Minibinder mutations against a methyltransferase domain-containing protein

A loop proline near the target's N terminus stood out in this site, because side chains from every helix of the starting binder gathered around it. The target was a methyltransferase domain-containing protein from Actinomycetes, and the binder was a 63-residue minibinder. All structures and outcomes here were computed, with no affinity measured in the lab.

Target sequence: MTEVFDAVYRGESPFGKRPPWDIGTPQPAFVALEEAGRITGAVLDAGCGTGEDALHLAGKGYAVTGLDLSPTAIALARDKAGERGLDAVFEVADALELTGYEGRFDTVLDSGLAHTFEAGRLRVYAAALHRVCRPGAVAHILSISDQGAARMQARLAEAIEEIPAQLPDDDAAAPGLERSSGHLRSGFADGWTVESLTETRMRGIVPATSELLDLHAWLGSFRRD

Starting binder: MKMTKKERKLYRNFLNDALLGDFESPSMRFDDKQVEILKKAYTDTSKRTGHDMSPDFVDHFRV

The two are predicted to dock like this:
Amino acid sequence: MTEVFDAVYRGESPFGKRPPWDIGTPQPAFVALEEAGRITGAVLDAGCGTGEDALHLAGKGYAVTGLDLSPTAIALARDKAGERGLDAVFEVADALELTGYEGRFDTVLDSGLAHTFEAGRLRVYAAALHRVCRPGAVAHILSISDQGAARMQARLAEAIEEIPAQLPDDDAAAPGLERSSGHLRSGFADGWTVESLTETRMRGIVPATSELLDLHAWLGSFRRD
Amino acid sequence: MKMTKKERKLYRNFLNDALLGDFESPSMRFDDKQVEILKKAYTDTSKRTGHDMSPDFVDHFRV
């Protein structure tokens, strides 16, 4: 449970009500997956935020459940669903637990949730997804890379003019969360088989300017045994 | 507001992690002095940019 993400959706973070991951459209990588026939059956959008990916799929006729820990995000997603006349289900849930959803899903979409977990929690998350998926289900995990993160960070520095894009005498950054394809592979090592793990783009919004960027990212597709 | 080089780096690192939603990062843990530096920077940033944000958001990361 993190009140931090709910506070972000309430507009209390440095980035107001439009965090960089809340881009107002479905992620292009997931649009492409659907067009390629890679999304089948009952769909879970894990960490759905304000619901754009889930709503896109609902508009295509998929049975979609969006789950997020933030009640504010879920309320916003439900408002969008009502405004657009779409029937996606949105519920508040902890992705590390998912009690009550056992054996319900054939496809999982994750944009930006898995990359917030350190290794231990990522394994707990993968185990929770395993329980809520049917055998043969596929989890598609879209995760920003170190290169993508660095580019977004540099653009933030330029956009707000608060911190120069390059500072003289910059030291090595403190260690952050790992953003490698190996991190994803390791988190889904038990009960999942790697179908693919490829480079792609993840769309984000530069705060303050609302500029859209397509940032280097990983797309991992893992099949439940 | 005048910040030292170290204080500017603290603020930049915090913004960079928040931008990515990296709220569980080890670098997102701050002592009382650091929290007060961040809150002052937030207040000044909110006034300068017009973004409606709460300095109390930083309290989520106090150790």

Each step mutated the template, meaning the best design so far. Mutated residues are the binder's, and the partners they touched are the target's.

Step 1. Lys9Phe/Leu20Asn/Arg48Met replaced a lysine with no steady partner, a leucine against Ala149, Gln153 and Arg179, and an arginine salt-bridged to Glu162. Predicted affinity fell. Phe9 reached Pro168 and Met48 reached Ile160, but Asn20 only grazed the target. The lost packing and charge pairing probably outweighed the gains.

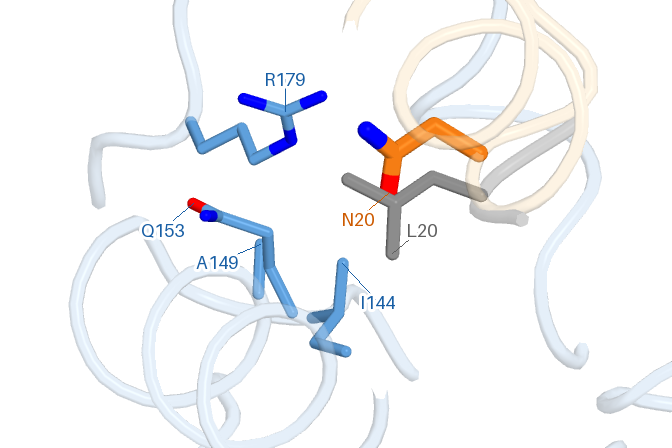
Leu20Asn near target Ala149, Gln153 and Arg179, with the old side chain gray, the new one orange and target residues blue. These views use one predicted model apiece and draw its polar contacts as dashes; only those that persist from model to model count as bonds in the text.

Step 2. Leu15Lys/Leu20Phe/Ser25Asp changed leucines resting on Pro14 and around Ala149, plus a serine brushing Pro175. This was predicted to impair binding severely. No reliable pose emerged, possibly because lysine brought a charge into a nonpolar patch.

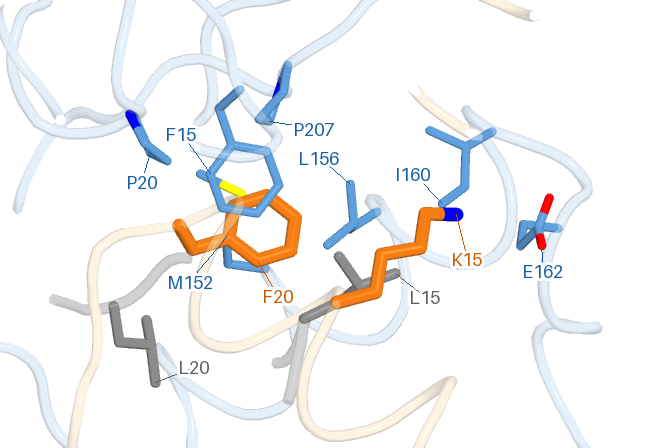
Leu20Phe and Leu15Lys laid onto the template's pose, with target Phe15, Met152 and Leu156.

Step 3. Arg48Tyr/Asp52Leu/Phe57His altered the partner of Glu162, an aspartate grazing Gly11, and a ring spanning Val4, Ala7, Val8 and Glu12 through Pro14. Predicted affinity dropped. The binder could not be placed with confidence; polar histidine may have suited that largely nonpolar surface poorly.

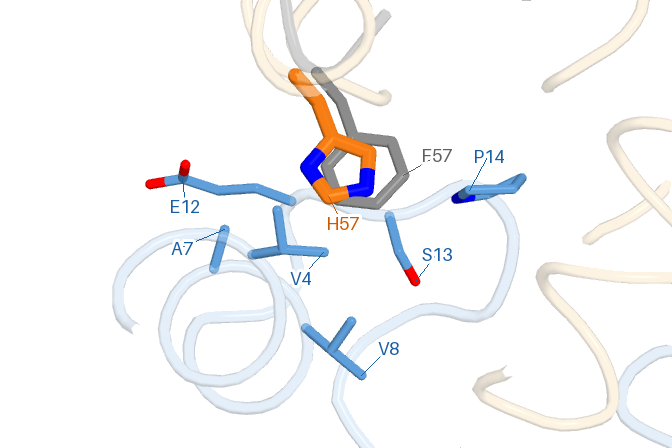
Phe57His with target Val4, Ala7, Val8 and Pro14.

Step 4. Lys9Gly/Leu15Ile/Asn16His exchanged the free lysine, the leucine on Pro14, and an asparagine with a backbone hydrogen bond to Gln153. The set was predicted to impair binding. Ile15 and His16 kept their packing partners, but the hydrogen bond disappeared, and glycine may have destabilized the binder's first helix.

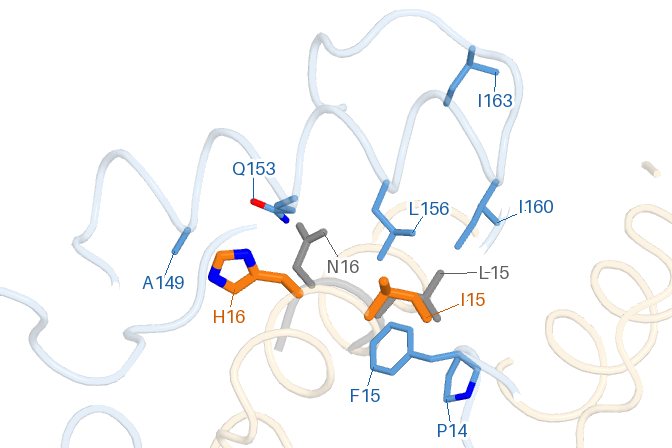
Leu15Ile and Asn16His with target Pro14 and Gln153.

Step 5. Leu15Trp/Leu19Ile/Asp52Leu changed the leucine on Pro14, a leucine among Phe15, Pro20, Met152, Gln153, Leu156 and Pro207, and the aspartate near Gly11. Predicted affinity rose, and this design became the template. Trp15 spread across Pro14, Phe15, Leu156, Ile160, Ile163 and Pro207. Ile19 gave up Phe15 and Gln153, while Leu52 only brushed Gly16. The broad indole covering a hydrophobic patch was the likeliest cause, though it was not tested alone.

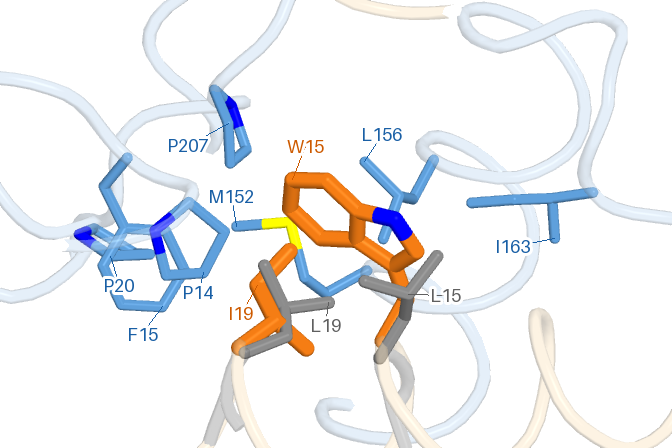
Leu19Ile and Leu15Trp with target Pro14, Phe15, Leu156 and Pro207.

Step 6. Ile19Val/Leu20Met/Phe23His replaced the isoleucine between Pro20 and Leu156, the leucine on Ala149, and a ring against Met1, Val4, Phe5, Val8 and Trp21. Predicted affinity fell sharply. Val19 and Met20 gained partners, but His23 held only Val4 and Phe5, suggesting that contact with this hydrophobic cluster mattered more.

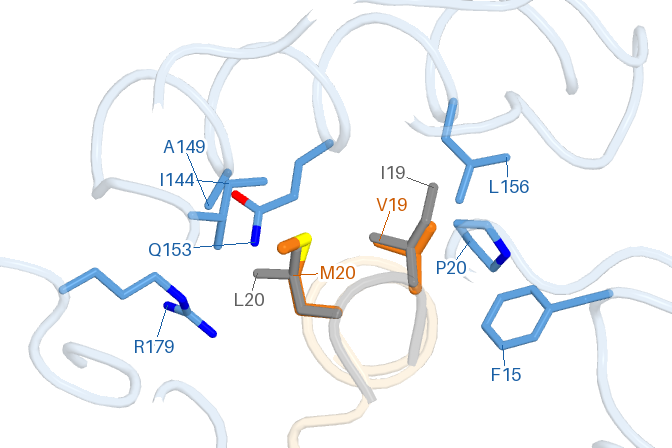
Ile19Val and Leu20Met with target Pro20, Ile144, Ala149 and Leu156.

Step 7. Arg8His/Asp22Glu/Phe61Ile involved residues lying on Pro164, Leu177 and Val4, respectively. Together they were predicted to impair binding greatly. His8 hydrogen-bonded to Glu161 and Glu22 paired with Arg179, but Ile61 had no steady contact. That gap, and the departure of binder Tyr11 and Arg12 from target Ile163, may have outweighed the polar gains.

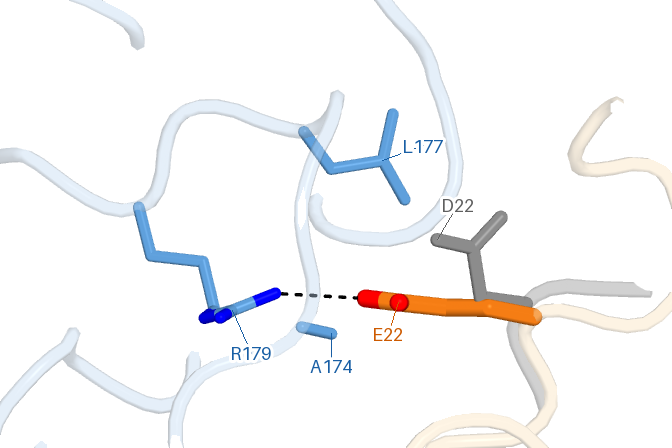
Asp22Glu with target Leu177 and Arg179.

Step 8. Phe23Ile/Thr45Ser/Ser54Val changed the ring beside Trp21, a threonine touching Ile160 and hydrogen-bonded to Glu162, and a serine with a backbone bond to Ser13. A large fall in predicted affinity followed. Both hydrogen bonds vanished, and Ile23 reached only Val4 and Phe5, probably being too short to span the cluster.

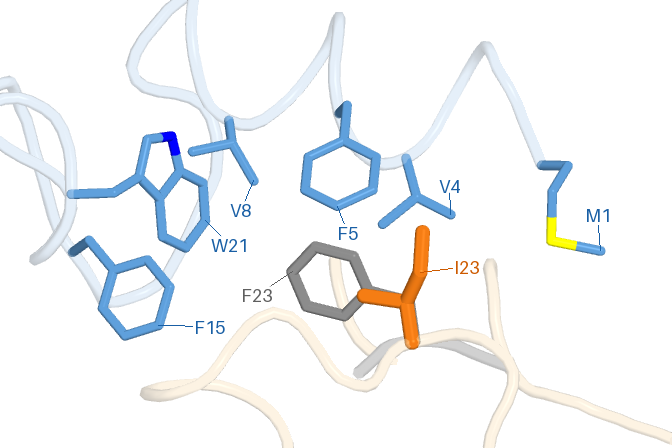
Phe23Ile with target Val4, Phe5, Val8 and Trp21.

Step 9. Ser27Asp/Tyr42Leu/His51Tyr replaced a serine without steady contacts, a tyrosine on Pro14 and a histidine on Ala208. The combination was predicted to improve binding greatly and was carried forward as the template. Tyr51 lay against Phe15 and Ala208 and hydrogen-bonded to the Phe15 backbone. Leu42 kept Pro14, and Asp27 stayed free. Tyrosine's pairing of ring and hydroxyl plausibly helped, although its share was not isolated.

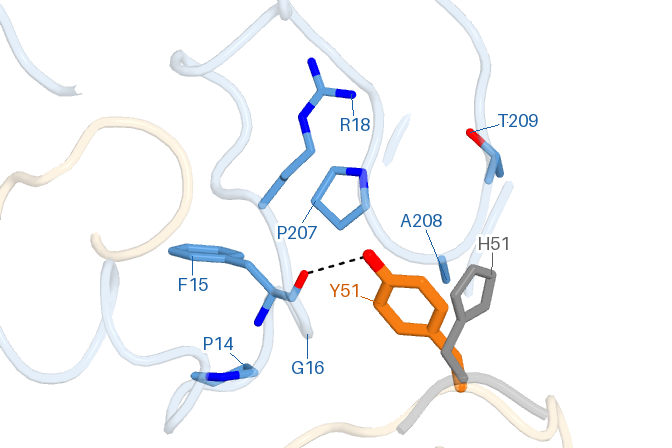
His51Tyr with target Phe15, Gly16 and Ala208.

Step 10. Phe23Val/Ser25Val/Tyr51Gln altered the ring on Val4, Phe5, Val8 and Trp21, an unengaged serine, and the tyrosine on Phe15. Predicted affinity dropped steeply. Val25 found Leu177, but Val23 lost Val8 and Trp21, and Gln51 traded ring packing for hydrogen bonds to the Pro14 and Ala208 backbones. Losing aromatic surface was the likely cost.

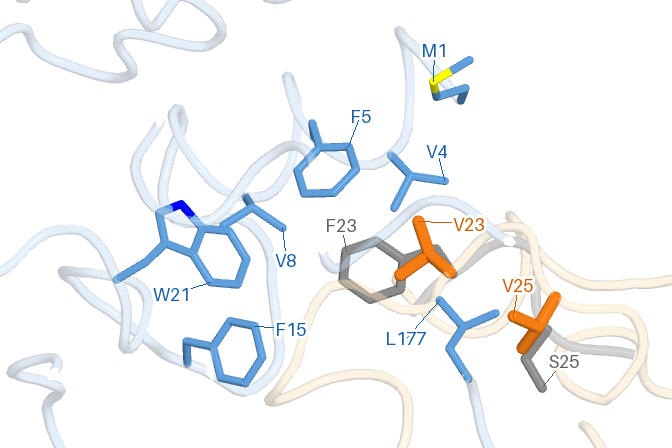
Phe23Val and Ser25Val with target Phe5, Trp21 and Leu177.

Step 11. Phe23Tyr/Leu52Met/Met53Ile changed the same ring, a leucine backbone-bonded to Gly16, and a methionine on Pro14. These mutations were predicted to impair binding. Tyr23 and Ile53 kept their partners, but Met52 lost the hydrogen bond and binder Leu42 left target Pro14. Those losses, or a hydroxyl in nonpolar surroundings, may have been responsible.

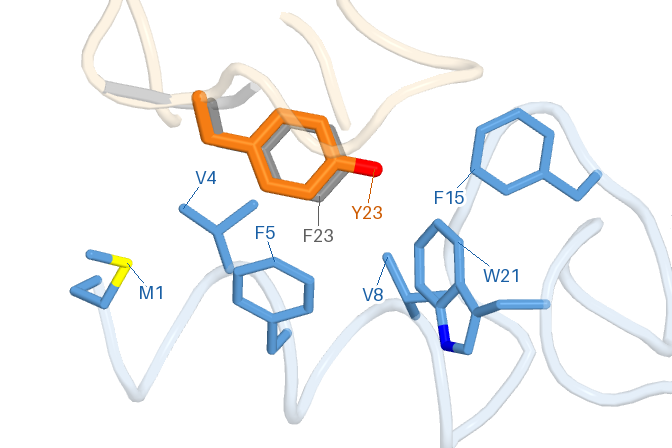
Phe23Tyr with target Val4, Phe5, Val8 and Trp21.

Step 12. Trp15Leu/Ile19Leu/Arg48Lys restored the original leucines facing the Leu156 patch and replaced an arginine paired with Glu161 and Glu162. Predicted affinity declined. Leu19 regained Phe15 and Gln153, but Leu15 only skimmed the patch and Lys48 formed no salt bridge. Both the indole's breadth and arginine's reach may have counted.

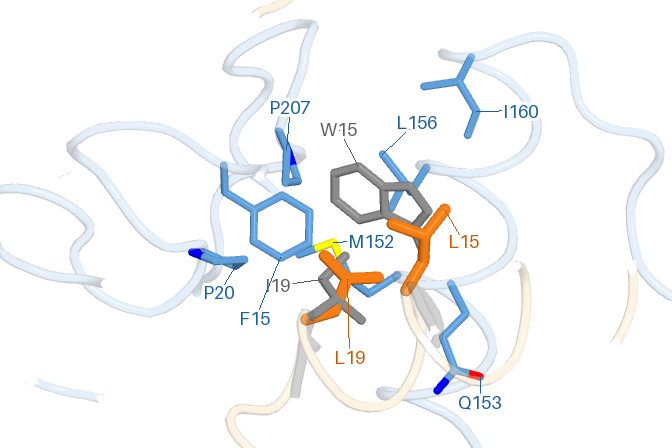
Ile19Leu and Trp15Leu with target Phe15, Leu156 and Ile160.

Step 13. Tyr11His/Ala18Val/Arg48Asn exchanged a tyrosine on Glu162 and Ile163, an alanine grazing Phe15 and Trp21, and the glutamate-paired arginine. The result was a fall in predicted affinity. His11 shifted to Pro164 and Val18 met Phe15, but short, neutral Asn48 lost the salt bridges, a probable cost.

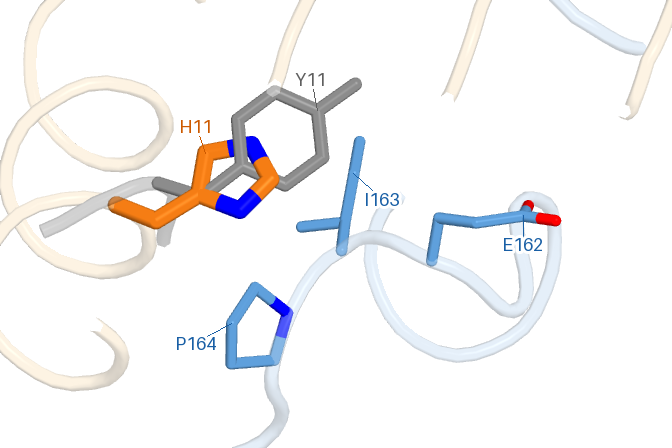
Tyr11His with target Glu162, Ile163 and Pro164.

Step 14. Arg8Asn/Phe23Glu/Ser54His changed the arginine on Pro164, the ring beside Trp21, and the serine on Glu12 and Ser13. This was predicted to impair binding heavily. Asn8 and His54 kept those partners. Glu23 hydrogen-bonded to the Met1 backbone but lost Val8 and Trp21, and its charge likely suited the cluster poorly.

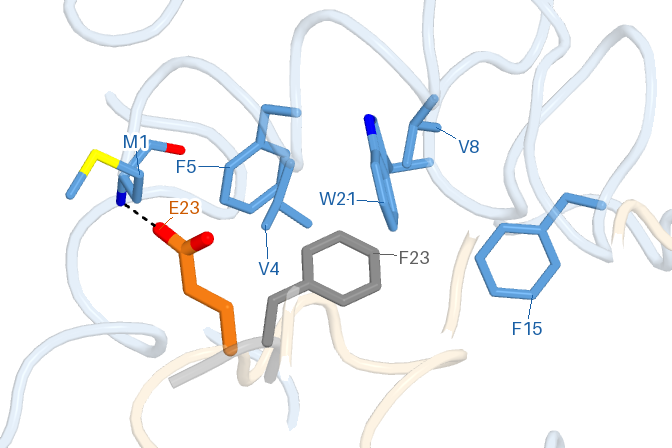
Phe23Glu with target Met1, Val4, Phe5 and Trp21.

Step 15. Gly21Ile/Ser25Gln/Leu42Trp enlarged a glycine grazing Phe5, Trp21 and Thr116, the unengaged serine, and the leucine on Pro14. Predicted affinity fell far below the template's. With no dependable pose, crowding or a distorted binder loop remained only a guess.

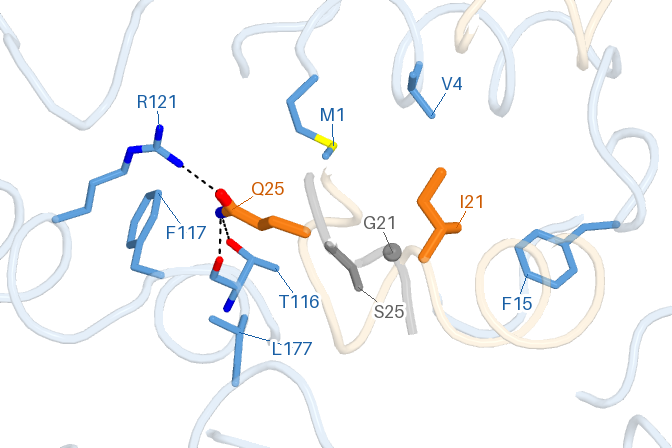
Gly21Ile and Ser25Gln with target Thr116, Phe117 and Leu177.

Step 16. Gly21Met/Met53Val/Ser54Thr replaced that glycine, the methionine on Pro14 and the serine on Glu12 and Ser13. The trio was predicted to impair binding markedly. Met21 settled against Phe5, Trp21 and Thr116 and the others kept their partners, so local contacts did not explain it. The loop may have needed glycine's backbone freedom.

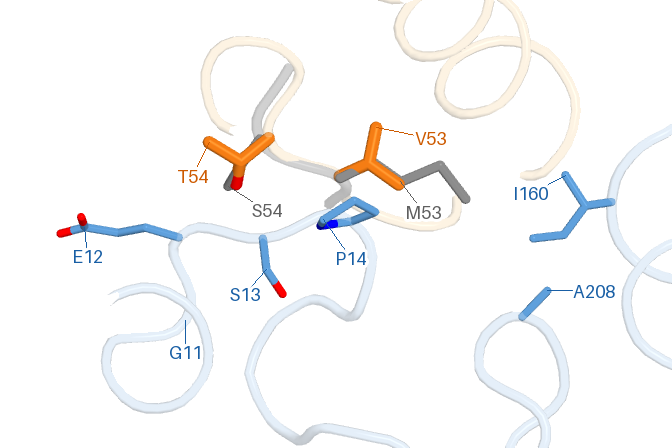
Ser54Thr and Met53Val with target Glu12, Ser13 and Pro14.

Step 17. Arg8His/Leu20Met/Thr45Lys changed residues resting on Pro164, Ala149 and Glu162, respectively. Predicted affinity fell. Met20 added Ile144 and Met152, and Lys45 paired with Glu162. However, His8 disengaged and binder Arg12 lost target Pro164 and Asp170, perhaps loosening the first helix's hold.

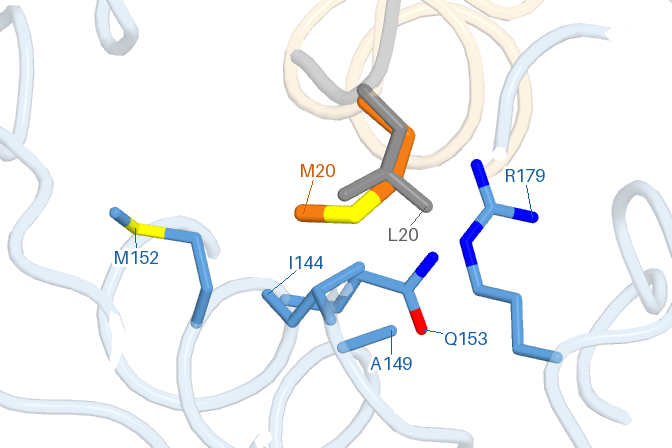
Leu20Met with target Ile144, Ala149 and Met152.

The best design came from step 9 and carried Leu15Trp/Leu19Ile/Ser27Asp/Tyr42Leu/His51Tyr/Asp52Leu. Its modelled interface was confident, and its predicted affinity was far above the starting binder's.

Final binder: MKMTKKERKLYRNFWNDAILGDFESPDMRFDDKQVEILKKALTDTSKRTGYLMSPDFVDHFRV

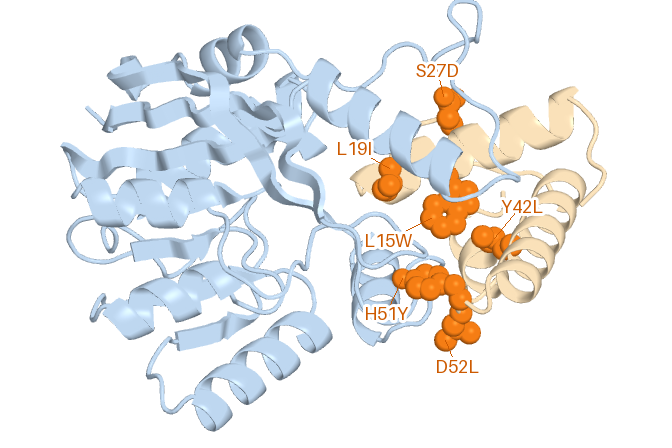
The final complex, with the target pale blue, the binder pale orange and side chains differing from the start as orange spheres.

The predictions favored aromatic side chains on the target's hydrophobic patches, although grouped mutations left each position's role an inference. Binder Trp15 covered target Pro14, Phe15, Leu156 and Ile160, with binder Ile19 alongside. Binder Phe23 spanned target Val4, Phe5, Val8 and Trp21, while binder Tyr51 gave target Phe15 both packing and a hydrogen bond. Nonpolar binder residues Phe14, Leu42, Met53 and Phe57 surrounded target Pro14. At the acidic loop, the favored design paired binder Arg48 with target Glu161 and Glu162, and binder Arg12 with target Asp170.

On the binder, the predictions argued against smaller or more polar residues at position 23, bulky replacements for Gly21, shrinking Trp15, and giving up Tyr51 or Arg48. New contacts elsewhere did not make up for those changes.